A minibinder for an archaeal TIGR00725 family protein

The surface this binder covers is a largely hydrophobic patch of strands, helices and loops on an archaeal TIGR00725 family protein. The structures and binding effects we will look at are all computed, and none is measured.

Here is the target: MHAINIGIIGGSHTDDYYCSIAYKVGELLAKKNIVVICGGKEGIMECVSKGVSDNNGIVIGILPGNDKTEGNRYLTIAMPTGIGYMRNFLIVRASDALIAIEGFSGTTSEAAFAISEGKTVVSIGDLDIKRKETDGKLIRASDPEEAVEIAISEATKHAHNKIDKSL

And here is the 69-residue starting binder: MSEEQKKILLKTVKELYELFGEMKAEFQKLEENGESFGGIPIVKQDDDFDELFKNAKESLPDDVKQILQ

Predicted starting complex, target first:
């Protein structure tokens, strides 16, 4: 696999501060030719999607319902699943690494699942998850540039490990 | 969208639908064994998968759709 997928997890409601952070994350990922995966709805998901779209990137929204029109207007493609909240597992599994922005209980559960599956989550926010040594990483970042740099580095390592195991 | 981006998008969408199928099969096995995920029914009817795939393909730009066969 040559393309790098980075998942964005964050709430469906946000403020201007975290929206501007999410927008910048999307911009930076688009400029690095990263495929962005998100839940495709409002809030952090929409802010990131706009950053990607304004910068001619690829953002795929994995939607909980059956209607692609429920996706935000900045998605490159909406993928309805019809499995509701459970679509968050698909976001995690599709991603080589993830960036969590702000975040509440739903974001925490997604991050914990990702870490338990051996993936790195980079957090701009206050997530704290108790981890085993064999789990994935939770890495804090102070700004969008740091978060994107770390997430791409970790996603690249993850993609490389998949190639090695397939040999 | 560049030709390279179109190829990346198509490959990624195909991989996502393969992952979705694998995940759905995993959840169906859990339900058959009397397990559930937090008390919530996991399994949806399998006939919805083909409709979901069709709907995702139709949301692609027209020139990208021509690449999918």

The binder's first helix runs from the target's strand residues I58, I60 and M79 to its helical residues F89, L90 and R93. A loop and a second helix add further contacts. Each mutant is built on the baseline, our best design so far, and compared with it. Mutations are always in the binder.

1. We begin with M23->Q/K44->E/S59->A. M23, in the first helix, rests against target F89 and L90. Loop residue K44 has no steady partner, and S59, in the second helix, hydrogen-bonds to the backbone of target A78. The predicted effect is unfavorable. The mutant has no reliable placement on the target, so we cannot trace the cause, and we keep the starting design.

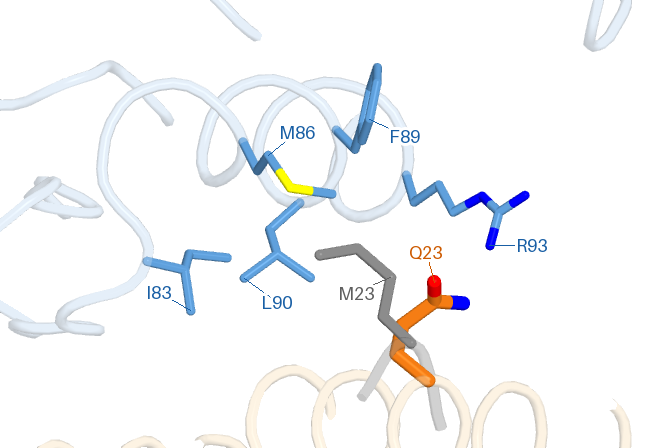
M23->Q near target F89, L90 and R93, with the old side chain gray, the new one orange and target residues blue. Throughout, dashed lines are the polar contacts of just the one model drawn; a bond that most other predictions lack is treated as absent in the text.

2. Next comes T12->S/F27->M/G38->H. In the first helix, T12 meets target I60 and F27 meets M86 and F89, while loop residue G38 has no regular contact. Predicted binding stays put, and so does the baseline. The binder shifts: S12 only grazes target V35 and I60, M27 keeps M86, H38 reaches F113, and binder I40 finds F89. Gains and losses may cancel.

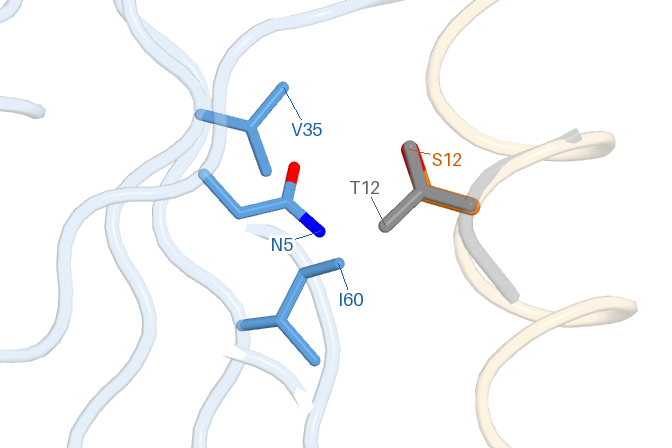
T12->S beside target N5, V35 and I60.

3. Now take M23->Q/G38->H/S59->A, again replacing the methionine on target F89 and L90, the free glycine, and the serine bonded to A78. This set shifts modelled binding favorably and becomes the baseline. The binder repositions, with Q23 lying against target L90 and hydrogen-bonding to R93, H38 on F113, and A59 against K68 and P80. Only H38 in place of E44 separates this from mutant 1, so the histidine may help, the glutamate may hurt, or both.

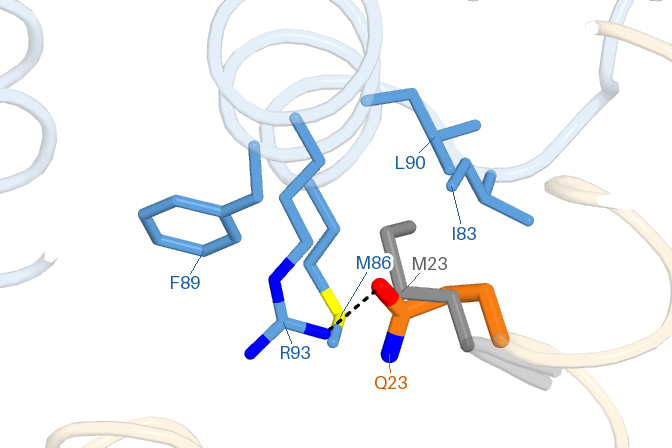
M23->Q among target M86, F89, L90 and R93.

4. Here is T12->S alone, at the threonine touching target I60. The prediction is unfavorable, so T12 stays. Serine just brushes target V35 and I60, and probably lacks the methyl group needed to fill this hydrophobic spot. The other changes in mutant 2 may have masked that cost.

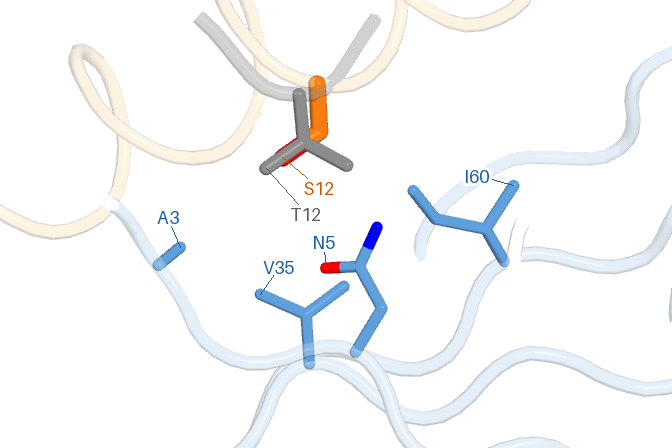
T12->S with target A3, N5, V35 and I60.

5. Consider I8->Q/I42->L/L52->A. I8, in the first helix, sits on target I58, loop residue I42 skims M86, and L52, in the second helix, covers G82 and I83. Predicted binding falls sharply, and we discard the mutant. No dependable bound structure emerges. Making one hydrophobic contact polar while shrinking another is a plausible cause, but we cannot separate the three mutations.

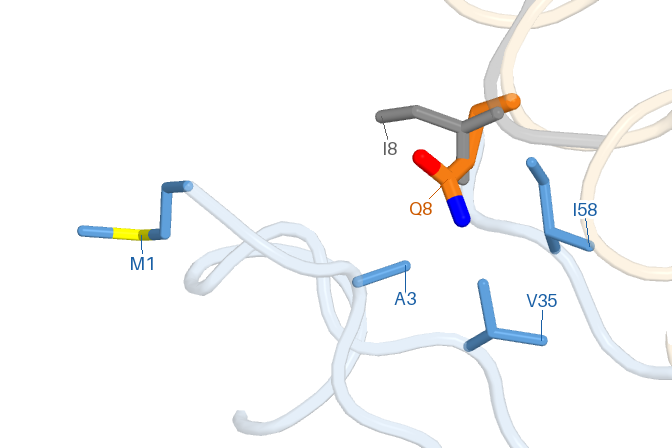
I8->Q near target M1, A3, V35 and I58.

6. F27->W enlarges a ring that now rests on target M86. It leaves modelled binding about where it was, and we keep F27. Tryptophan spreads over target I83, M86, F89 and L90, but binder L19 loses L90. There seems to be room for bulk here, with little reward for it.

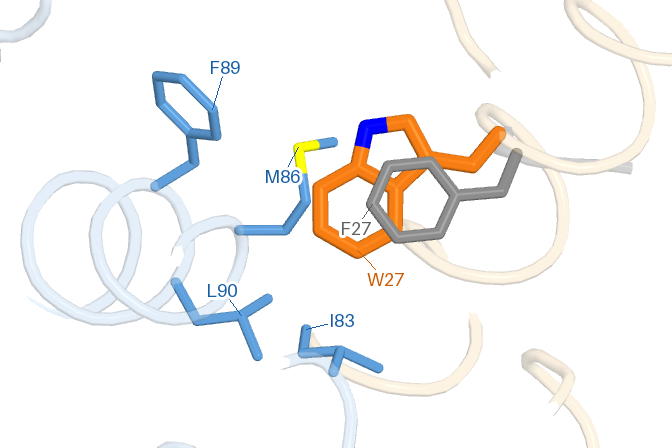
F27->W among target I83, M86, F89 and L90.

7. Q5->S shortens a residue early in the first helix that hydrogen-bonds to the backbone of target N56. The computed effect is unfavorable, so Q5 stays. Serine loses that bond and hardly reaches target I58, which suggests that glutamine's length is what holds this end of the helix down.

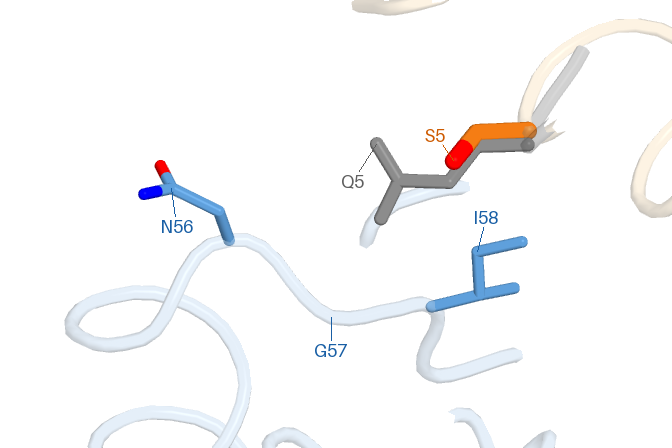
Q5->S beside target N56, G57 and I58.

8. We turn to E4->N/Q23->D/L52->M. E4 grazes target M1, Q23 contacts L90 and R93, and L52 lies on G82 and I83. Predicted binding goes down steeply, and the baseline stands. The model cannot place this mutant with confidence. A short, charged aspartate could be costly beside target L90, though either companion may contribute.

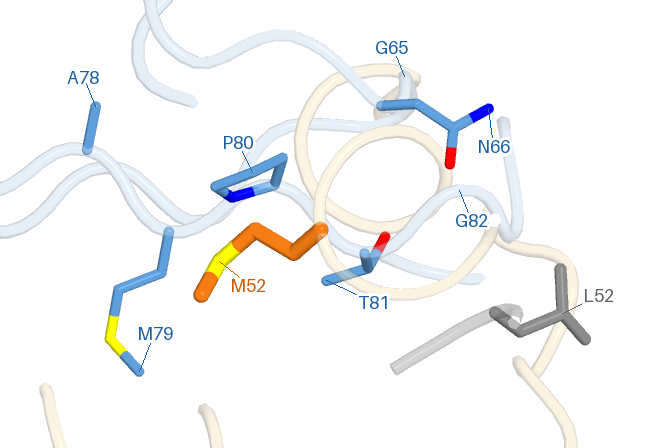
L52->M, laid onto the earlier design's pose, near target N66, P80, T81 and G82.

9. Q5->Y/L19->W/L52->H replaces the glutamine bonded to target N56, a first-helix leucine nestled against L90, R93 and A94, and the leucine on G82 and I83. Together they shift modelled binding very unfavorably, and none is kept. Again we have no trustworthy pose, and three new rings may crowd the interface. Every L52 substitution so far has come with other mutations, so its own role is uncertain.

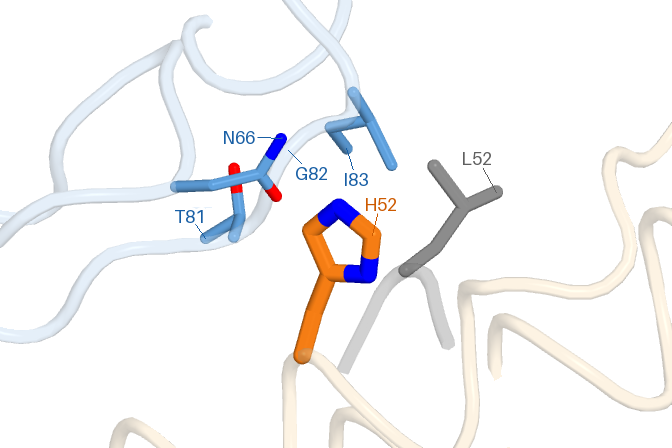
L52->H, laid onto the earlier design's pose, near target N66, T81, G82 and I83.

10. K24->L changes a first-helix lysine with no lasting target contact. The prediction is favorable, and this is our new baseline. Leucine only lightly touches target I83, while binder L16 trades I60 for I62 and L90. A nonpolar side chain may suit this hydrophobic rim, or the gain may come from the helix resettling.

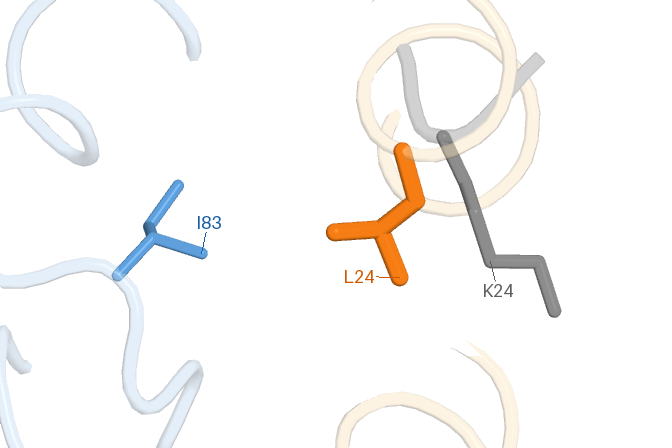
K24->L next to target I83.

11. E15->R reverses the charge of a first-helix residue that brushes target H2. Predicted binding goes up, and we carry it forward. Arginine has no steady partner, although binder F27 picks up target I83. The contacts do not really explain the gain.

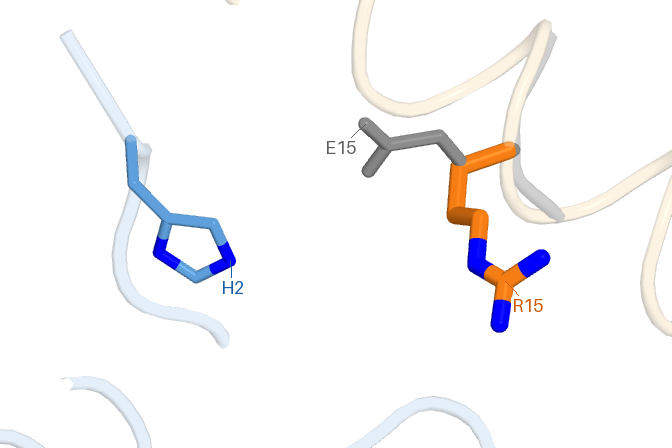
E15->R near target H2.

12. Now F20->L/H38->F/I67->V. F20, in the first helix, lies across target M79, T81 and L90, H38 touches F113, and I67, in the third helix, has no regular contact. Modelled binding is much weaker, so we drop all three. L20 keeps the same neighbors, but F38 holds none, and binder I40 loses target F89. Poorer filling at 20 or a loosened loop could be responsible.

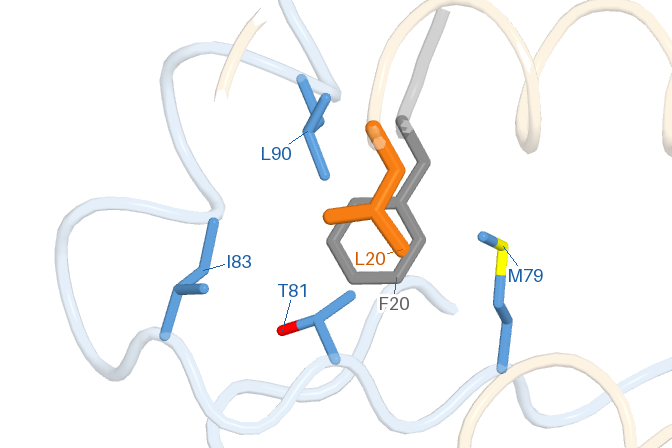
F20->L against target M79, T81, I83 and L90.

13. In K7->E/F27->M/I67->V, only F27 has steady partners, target I83 and M86. K7, in the first helix, and I67 have none. The computed effect is favorable, and the trio enters the baseline. M27 keeps both partners, while E7 and V67 stay free. Binder Q23 exchanges its bond to R93 for bonds to the target backbone at M86 and L90, and H38 moves from F113 to F89. Flexible methionine may permit that adjustment, but no single mutation can take the credit.

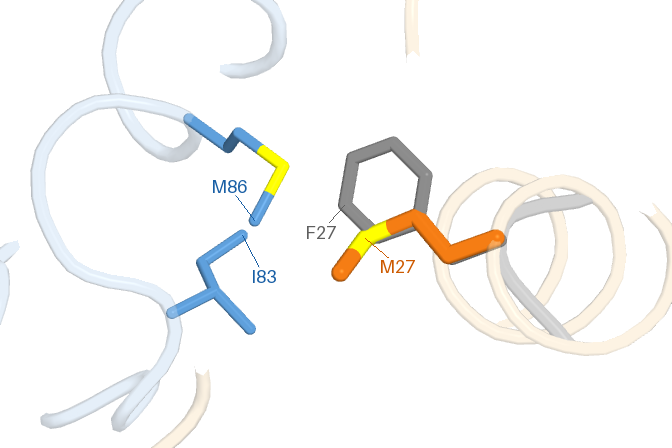
F27->M beside target I83 and M86.

14. Q23->F replaces the glutamine bonded to the backbone of target M86 and L90. Predicted binding drops a long way, so Q23 remains. The ring touches target I83, M86, F89 and L90, yet the hydrogen bonds vanish, binder L16 loses I62 and L90, and H38 loses F89. Even amid hydrophobic residues, a slender hydrogen-bonding side chain apparently fits better than a ring.

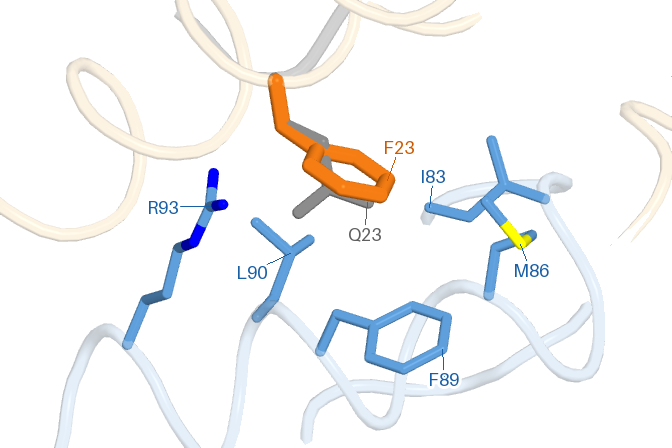
Q23->F among target I83, M86, F89, L90 and R93.

15. K29->E/E32->D/I42->M alters two first-helix residues without steady contacts and the loop isoleucine on target M86. This shifts modelled binding unfavorably, and we set it aside. M42 still touches M86, but binder Q45 loses its contact with target G65 and its hydrogen bonds to N66. The cost may lie in a disturbed loop.

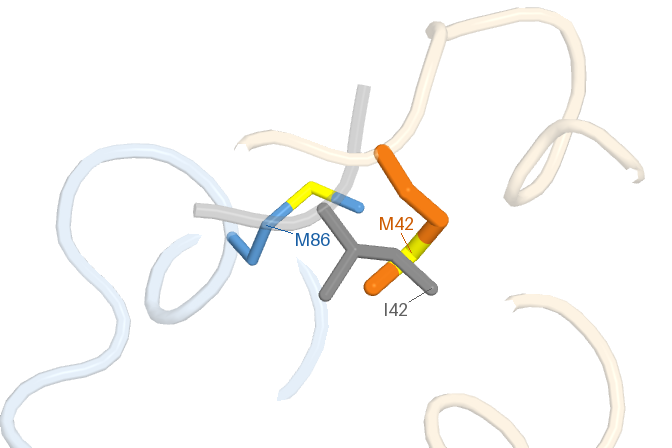
I42->M against target M86.

16. K29->E by itself reverses the charge of that unengaged lysine. We see essentially no predicted effect, and the baseline stands. E29 also finds no partner, so the loss in mutant 15 more likely involves E32->D, I42->M or the combination.

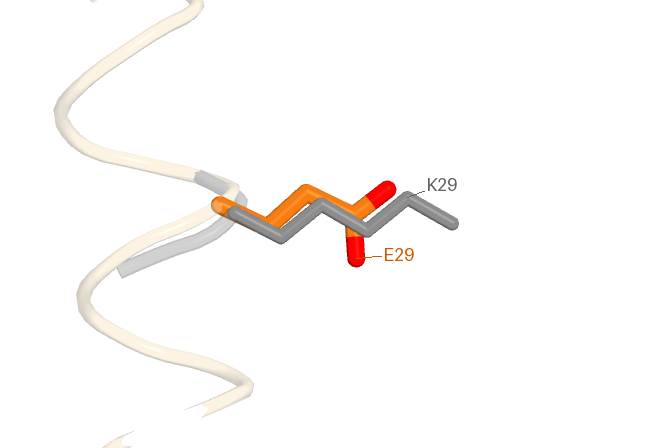
K29->E, with no target residue close enough to draw.

The best design is mutant 13, carrying K7->E/E15->R/M23->Q/K24->L/F27->M/G38->H/S59->A/I67->V. It is predicted to bind far better than the starting design, and its modelled interface is confident.

Here is its sequence: MSEEQKEILLKTVKRLYELFGEQLAEMQKLEENGESFHGIPIVKQDDDFDELFKNAKEALPDDVKQVLQ

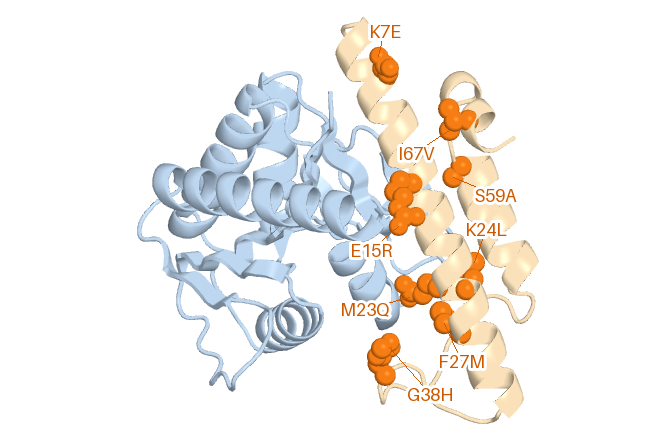
The final complex, with the target pale blue, the binder pale orange and side chains that differ from the start as orange spheres.

So what does this target want? The predictions favor a helix with a hydrophobic face: binder I8 and L9 on target I58, T12 on I60, L16 and F20 around M79 and L90, and L19 on A94. They favor long polar side chains alongside, with binder Q5 and Q23 bonding to the target backbone and E26 pairing with R93. Position 24 prefers leucine to lysine, 15 prefers arginine to glutamate, and 27 accepts several large hydrophobic residues.

In the final model, binder F37, H38, I40 and I42 cover the area around target M86 and F89, with H38 also bonding to R93. Binder Q45 bonds to target N66, L52 rests on G82, and small A59 fits against K68 and P80. These roles rest on contacts and combined mutations, so they are less certain. The clearest things the predictions tell us to avoid are serine at 5 or 12, phenylalanine at 23, and the assumption that touching more of the target makes a better binder.